Side-chain swaps in a minibinder against a Weissella IrrE N-terminal-like protein

The target was an IrrE N-terminal-like domain-containing protein from Weissella, possibly just one domain of it. Its site combined largely hydrophobic strands, a loop with accessible backbone groups, and an acidic helical patch.

Target sequence: MIQTVISKLNSIARQCGIVIIKVNAGIHDPDVAIVEDKVIFMNVSFKTKFSYAFRLAHELAHLIDGDTGSQGVYAFSPYSKKIEERHAHEFALNFLAALFFQDTPVEYRNYVNFMDVLGLPAYFEDMSREAVMQV

Starting binder, 75 residues: NLTPEERRELIEFLKKISEKAKSVEAPIFEGRIEIRAPGAREEVSKFLDSIGLEYEVTEEGVEFELNGIRFIILN

Predicted starting complex, target first:
């Protein structure tokens, strides 16, 4: 399931002209999206509870749906209160929830399992529940 | 300054090289990406020439800059 989600994310990136390059950086170095180049550098050594799938969806959000901010470079910043980061969270969660539950009746949608698979801490509970219920 | 098309071609080229590379190291605090791709230096130089991007050949390899990030292609 998670590998199918990653394949879908890669496909969307390709459709939007976005290039994903995997790199080895420091274990505390976040993933980086660069707006002008339409490129995402995913740090495969990044030590974090957030899944690769969520981190990628989040950075893609900045490049696909990130027209409200003025930043040219985004580092994965899951706890930032900036509006661009909240919009990226919402976009990522809505997109991922659709991939997980598009064929699942609402009464069978387990948002807690969704959070667990994606490595989402409790901070994301309300957003995750909303995204899963809205599919 | 690269055109948007040349920039996209460069990034696609770098993805291709990185996928075949022995390693891609990104010391993020130093603002650079090191791609160890044995045997690729001539191919890289020819591509950079084709899009008119300035680059330097050093003891380490072929070096160039894109948006403040220094790329180094090592043997």
């Amino acid at each position: 399931m998670i590998q199918t989600v990653i394949s879908k994310l890669n496909s969307i990136a390709r459709q939007c002209g976005i290039v994903i390059i995997k790199v080895n950086a420091g274990i505390h170095d976040p993933d980086v999206a660069i707006v002008e180049d339409k490129v995402i550098f995913m740090n495969v050594s990044f030590k974090t509870k957030f899944s690769y799938a969520f981190r990628l969806a989040h950075e893609l959000a900045h490049l696909i749906d990130g027209d409200t901010g003025s930043q040219g470079v985004y580092a994965f910043s899951p706890y930032s209160k900036k509006i661009e980061e909240r919009h990226a969270h919402e976009f990522a969660l809505n997109f991922l929830a659709a991939l997980f539950f598009q064929d699942t009746p609402v009464e069978y949608r387990n948002y807690v399992n969704f959070m667990d698979v994606l490595g989402l801490p409790a901070y994301f509970e309300d957003m995750s529940r909303e995204a899963v219920m809205q599919v | 300054n690269l055109t948007p098309e040349e920039r996209r071609e460069l990034i696609e080229f770098l993805k291709k090289i990185s996928e075949k590379a022995k390693s891609v190291e990104a010391p993020i605090f130093e603002g650079r990406i090191e791609i160890r791709a044995p045997g690729a230096r001539e191919e890289v130089s020819k591509f950079l020439d084709s899009i008119g991007l300035e680059y330097e050949v050093t003891e380490e390899g072929v070096e160039f800059e894109l948006n403040g990030i220094r790329f180094i292609i090592l043997n």

Every structure and outcome here was computed, and none came from an experiment.

In the starting model, the binder's first helix placed R7 against target E36 and D37, I11 against target V19, D37 and V39, and K15 against target V19 and I21. Binder V24 and A26 made backbone hydrogen bonds with target N24, while binder I33 and F71 rested on target F41. Each candidate was made from the best binder so far, which I call the reference, and swap positions always refer to the binder.

Candidate 1 swapped R to Y at position 7 and I to N at position 28. For predicted binding, the pair was detrimental. The arginine had formed salt bridges with target E36 and D37, and the loop isoleucine had leaned on target D29. The variant could not be placed reliably. Losing the positive charge was a plausible cause, but the swaps were not separated.

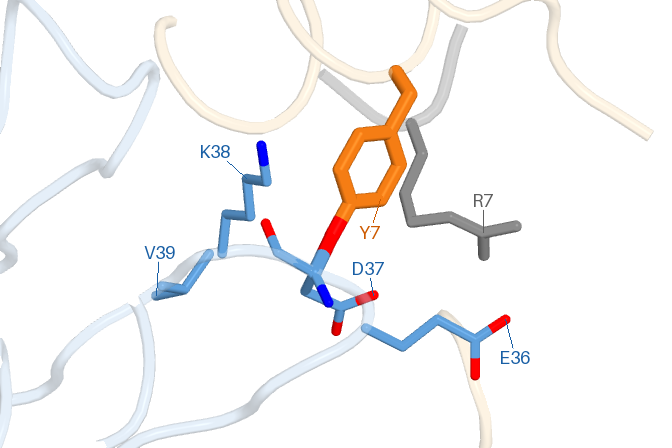
R to Y at position 7, with the old side chain gray, the new one orange, and target E36, D37, K38 and V39 blue. The close-ups each come from a single predicted structure, whose polar contacts are dashed; only those that persist from model to model count as bonds in the text.

Candidate 2 swapped R to I at position 41, and modelled binding was about as strong as in the reference. Neither residue at this second-helix position touched the target consistently. Binder F29 picked up a contact with target V32, without evident benefit, and the swap was not kept.

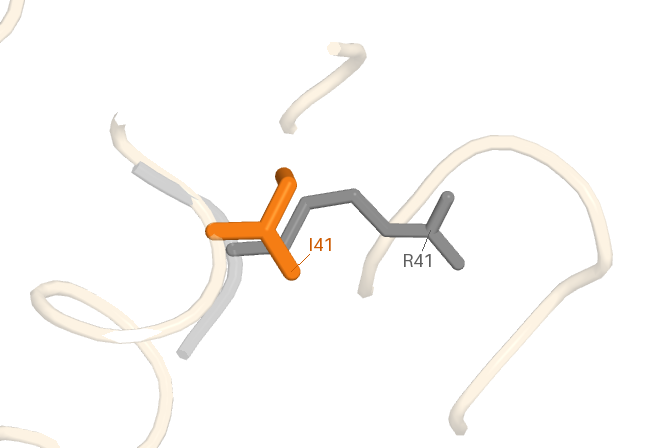
R to I at position 41, with no target residue near enough to draw.

Candidate 3 swapped R to L at position 7 and N to D at position 67. According to the prediction, it bound worse than the reference, and its placement was uncertain. Leucine could not replace the arginine's salt bridges, and an acid now stood where the loop asparagine had hydrogen-bonded to target D37. Either could have spoiled the match to the acidic patch.

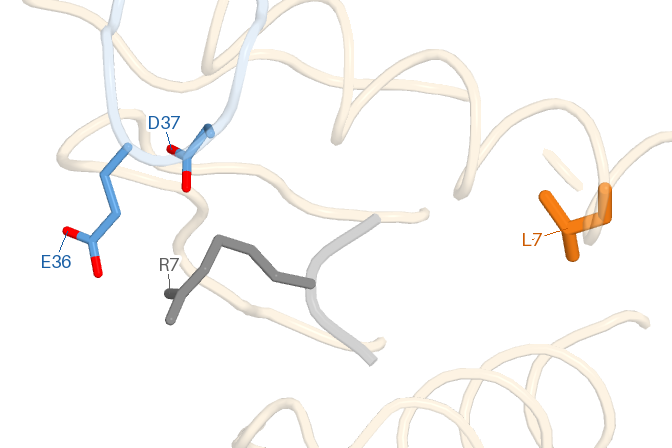
R to L at position 7, overlaid on the earlier pose beside target E36 and D37.

Candidate 4 swapped S to A at position 18 and I to V at position 28. With both included, the binder was expected to underperform the reference. The first-helix serine had only grazed target I21, and the isoleucine had touched target D29. No dependable arrangement emerged, so contacts could not explain the cost of these small trims.

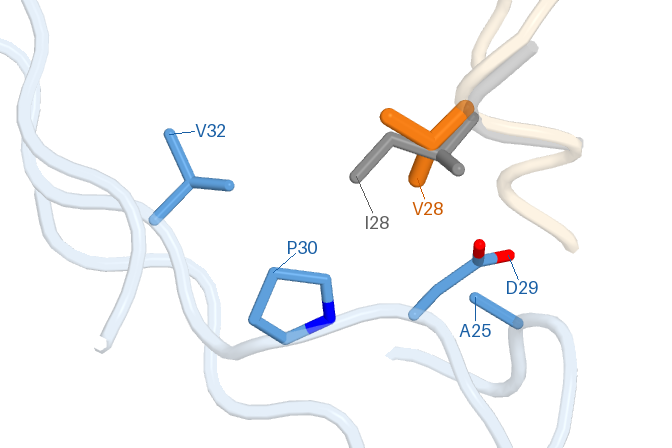
I to V at position 28, overlaid on the earlier pose near target A25, D29, P30 and V32.

Candidate 5 swapped L to M at position 66, and predicted engagement of the target waned. The leucine, on the third strand, had rested against target D37. A more flexible methionine may have supported that region less well, though the model was too uncertain to show it.

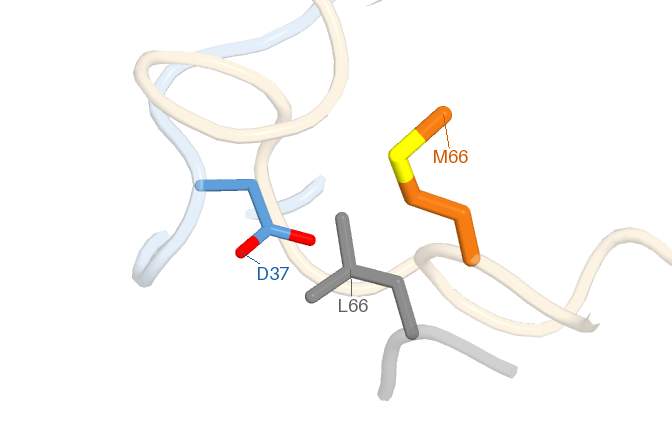
L to M at position 66, overlaid on the earlier pose beside target D37.

Candidate 6 swapped I to V at position 11, which was neutral for computed binding. The shorter side chain lost touch with target D37 but kept target V19 and V39, suggesting that the hydrophobic partners mattered most here. The starting design remained the reference.

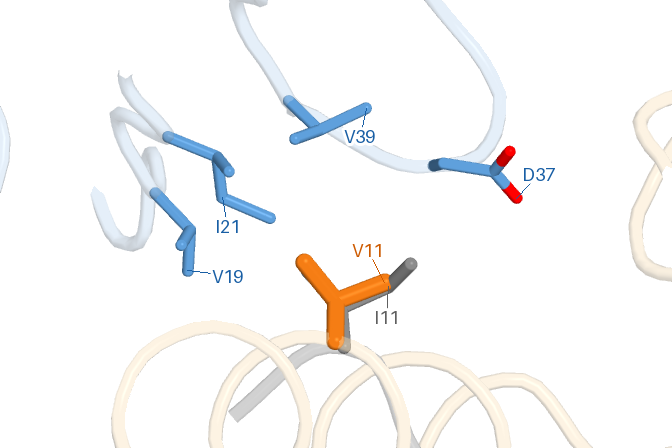
I to V at position 11, with target V19, I21, D37 and V39.

Candidate 7 swapped V to L at position 24 and I to K at position 28. Its modelled binding was weaker than the reference's, with no trustworthy placement. The valine had touched target V23 while pairing its backbone with target N24. Leucine favors strands less than valine does and may have disturbed that pairing, although the lysine, replacing a residue beside target D29, could also have been responsible.

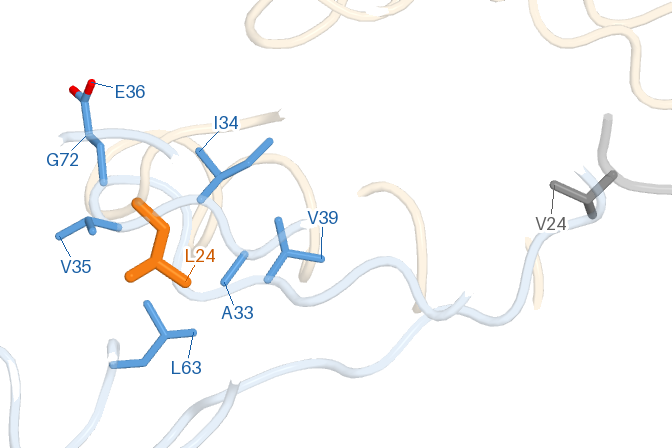
V to L at position 24, overlaid on the earlier pose, with target residues including I34, V35, E36 and V39.

Candidate 8 swapped A to L at position 26 and was predicted to bind far better than the reference. The loop alanine had touched target V23 and bonded to the backbone of target N24. In a shifted pose, leucine instead nestled against target A25, D29 and F41, with a backbone hydrogen bond to that aspartate. Binder I28 reached target V73 and binder N67 reached target E36, while binder E12 left target V19 and binder V24 lost its bond to target N24. The larger side chain probably covered hydrophobic surface beyond alanine's reach. This became the reference.

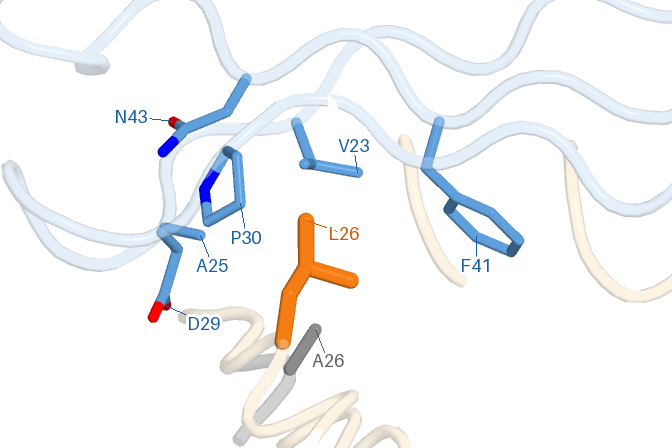
A to L at position 26, with the old binder overlaid on the new pose near target V23, A25, D29 and F41.

Candidate 9 swapped K to Y at position 15, and with tyrosine there the binder was expected to trail the reference. Both residues lay against target V19 and I21, but only lysine hydrogen-bonded to the backbone of target I20. The ring apparently could not stand in for a flexible chain with a polar tip.

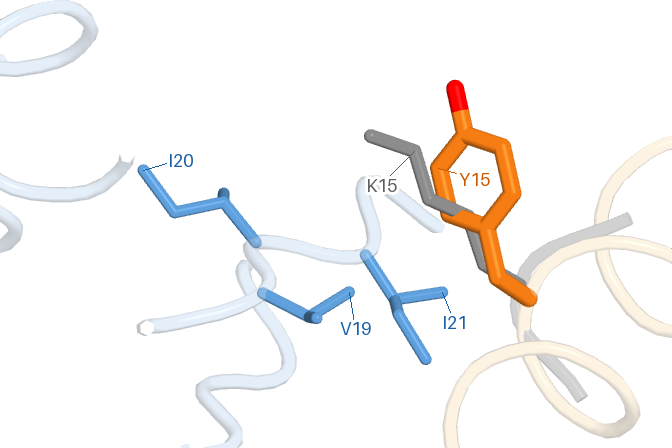
K to Y at position 15, with target V19, I20 and I21.

Candidate 10 swapped F to M at position 29 and N to K at position 67, and computed engagement declined. Methionine gave up the loop phenylalanine's contact with target A75. Lysine stayed against target E36 and formed a salt bridge with it, but lost the asparagine's hydrogen bond to target D37. Either loss may have outweighed the new charge pair.

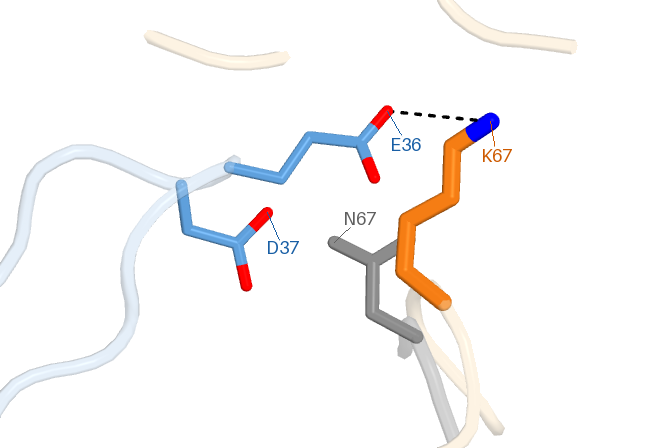
N to K at position 67, with target E36 and D37.

Candidate 11 swapped R to L at position 8, which was beneficial for predicted binding. The first-helix arginine had no lasting contact, and leucine merely brushed target V19. However, binder E12 returned to that valine, and binder V24 regained its backbone bond with target N24. The benefit may therefore have been indirect, through the seating of the helix. This became the reference.

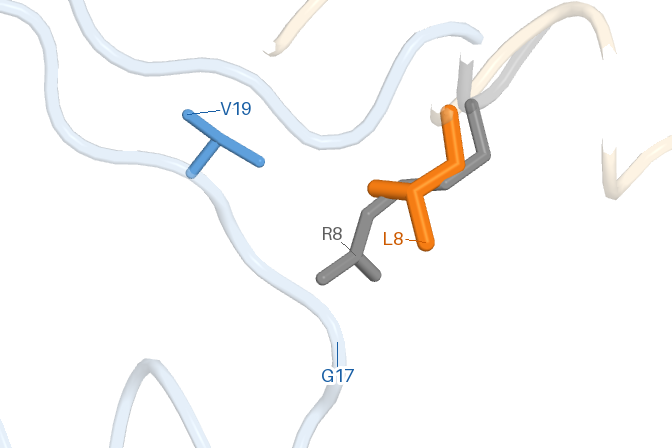
R to L at position 8, with target G17 and V19.

Candidate 12 swapped V to S at position 24, and modelled binding was far weaker than in the reference. The complex no longer had a reliable geometry. Serine could in principle make the same backbone bond to target N24, so the likelier losses were valine's hydrophobic contact with target V23 and its preference for a strand.

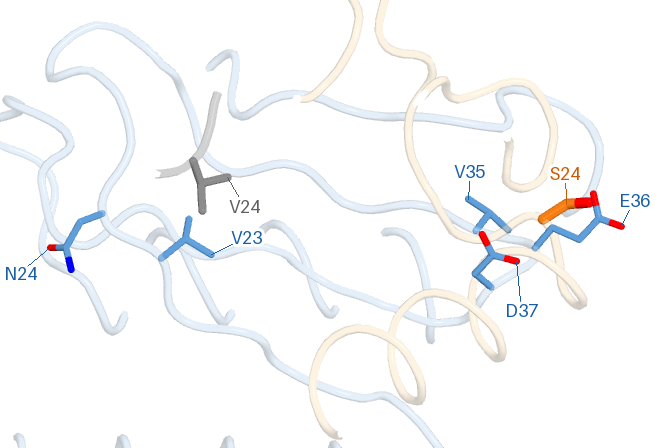
V to S at position 24, overlaid on the earlier pose, with target residues including V23 and N24.

Candidate 13 swapped I to S at position 11 and I to W at position 28. The prediction had it binding far worse than the reference. Serine kept target V19 and bonded to the backbone of target D37, but lost target V39. Tryptophan kept target V32 and traded target V73 for P30 and A75. Hydrogen bonds from binder K15 and V24 to the target backbone disappeared, although binder L26 gained one to target D29. Lost hydrophobic cover, added bulk, or both may have unsettled the fit.

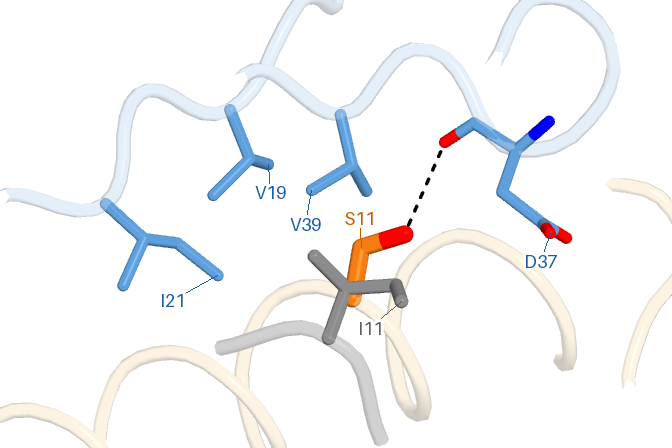
I to S at position 11, with target V19, I21, D37 and V39.

Candidate 14 swapped I to V at position 28 alone and was expected to track the reference closely. Valine preserved the contacts with target V32 and V73, and binder F29 now also touched the latter. A smaller branched residue seemed sufficient in this pose, but it was not carried forward.

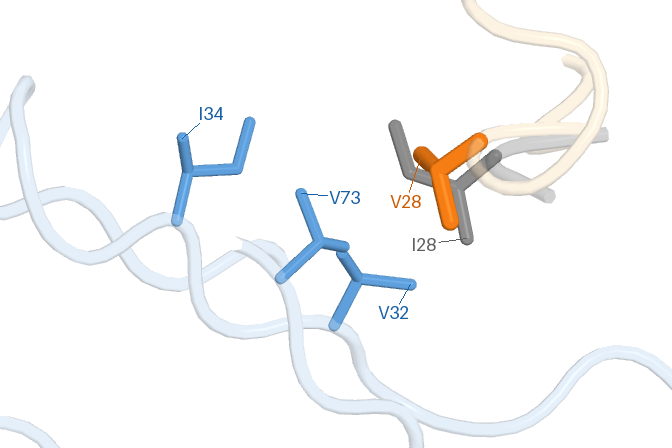
I to V at position 28, with target V32, I34 and V73.

Candidate 15 swapped I to L at position 51 and L to R at position 66, and predicted engagement intensified. Position 51, in the second helix, had no consistent target contact before or after. Arginine turned a simple contact with target D37 into a salt bridge, the more obvious explanation, though neither swap was tested alone. Binder I11 also regained target D37, and binder L26 its bond to target D29, while binder V24 lost its backbone bond and binder N67 its packing against target D37. Both swaps entered the reference.

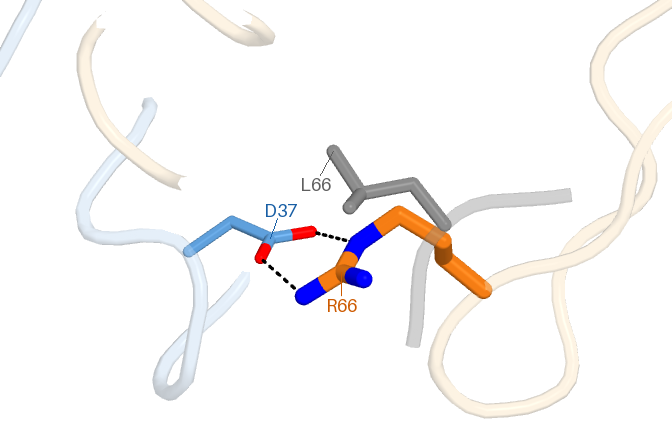
L to R at position 66, with target D37.

Candidate 16 swapped R to H at both positions 7 and 66, which was highly detrimental to computed binding. Both histidines hydrogen-bonded to target D37, but the salt bridges to the acidic patch vanished, as did the bond from binder L26 to target D29. Histidine is shorter and mostly uncharged, so the patch probably needed charge and reach beyond hydrogen bonding alone.

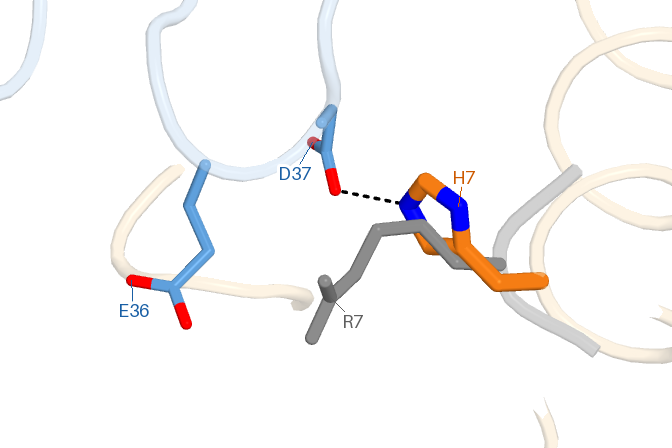
R to H at position 7, with target E36 and D37.

Candidate 17 swapped L to Y at position 14, and modelled binding was weaker than in the reference. The first-helix leucine had only skimmed target I21, whereas tyrosine reached target F41. Meanwhile, binder N67 stopped packing against target E36 and moved its hydrogen bond there from target D37. The ring may have nudged the interface out of its preferred fit.

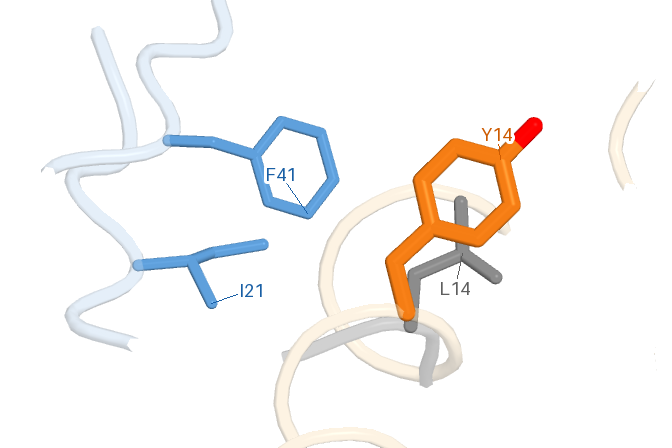
L to Y at position 14, with target I21 and F41.

Candidate 18 swapped V to L at position 24 and L to Y at position 26. It was predicted to bind far worse than the reference and could not be positioned with confidence. Both original residues had touched target V23, and binder L26 had also fitted against target A25, D29 and F41. Enlarging them may have overcrowded this region, but the blame could not be divided.

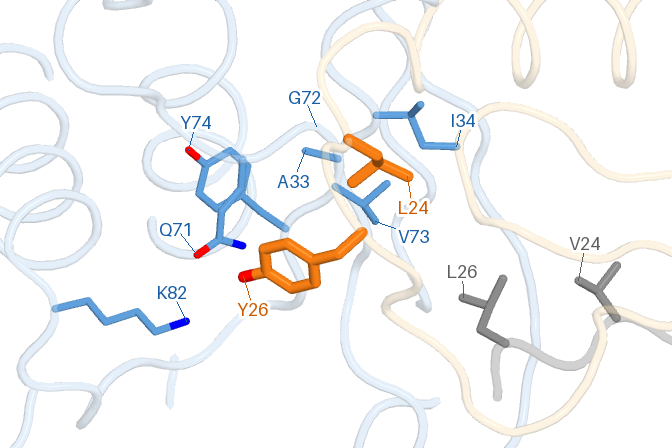
L to Y at position 26 and V to L at position 24, overlaid on the earlier pose, with target residues including I34, V73 and Y74.

The best design overall was candidate 15, predicted to bind far better than the start and modelled with a confident interface. It carried R to L at position 8, A to L at position 26, I to L at position 51 and L to R at position 66.

Final binder: NLTPEERLELIEFLKKISEKAKSVELPIFEGRIEIRAPGAREEVSKFLDSLGLEYEVTEEGVEFERNGIRFIILN

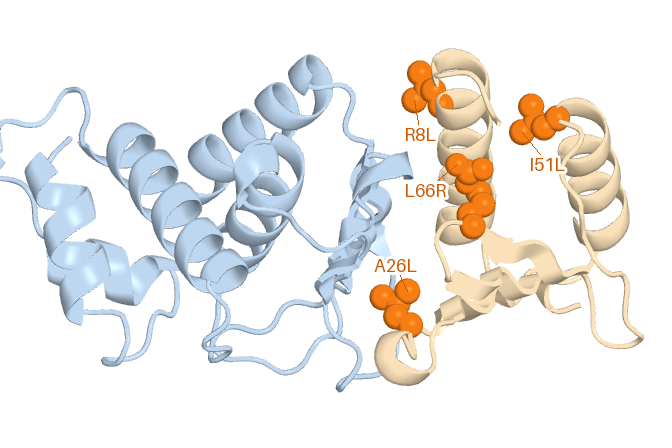
The final complex, with the target pale blue, the binder pale orange, and side chains that differ from the start as orange spheres.

For this target, the predictions favored long, positive side chains at the acidic patch: binder R7 paired with target E36 and D37, and binder R66 with target D37, supported by a hydrogen-bonding asparagine at position 67. Elsewhere they favored moderately sized hydrophobic residues: leucine at 26 against target A25 and F41, valine at 24 against target V23, and isoleucine or valine both at 11, against target V19 and V39, and at 28, against target V32 and V73. Lysine was preferred at 15 and leucine at the peripheral position 8. Binder F29, I33, I69 and F71 completed the hydrophobic face, though none was tested alone. The predictions disfavored designs that removed the arginines facing the acids, put serine at 11 or 24, or introduced large aromatics at 14, 15, 26 or 28, with the caution that several of those lessons came from paired swaps.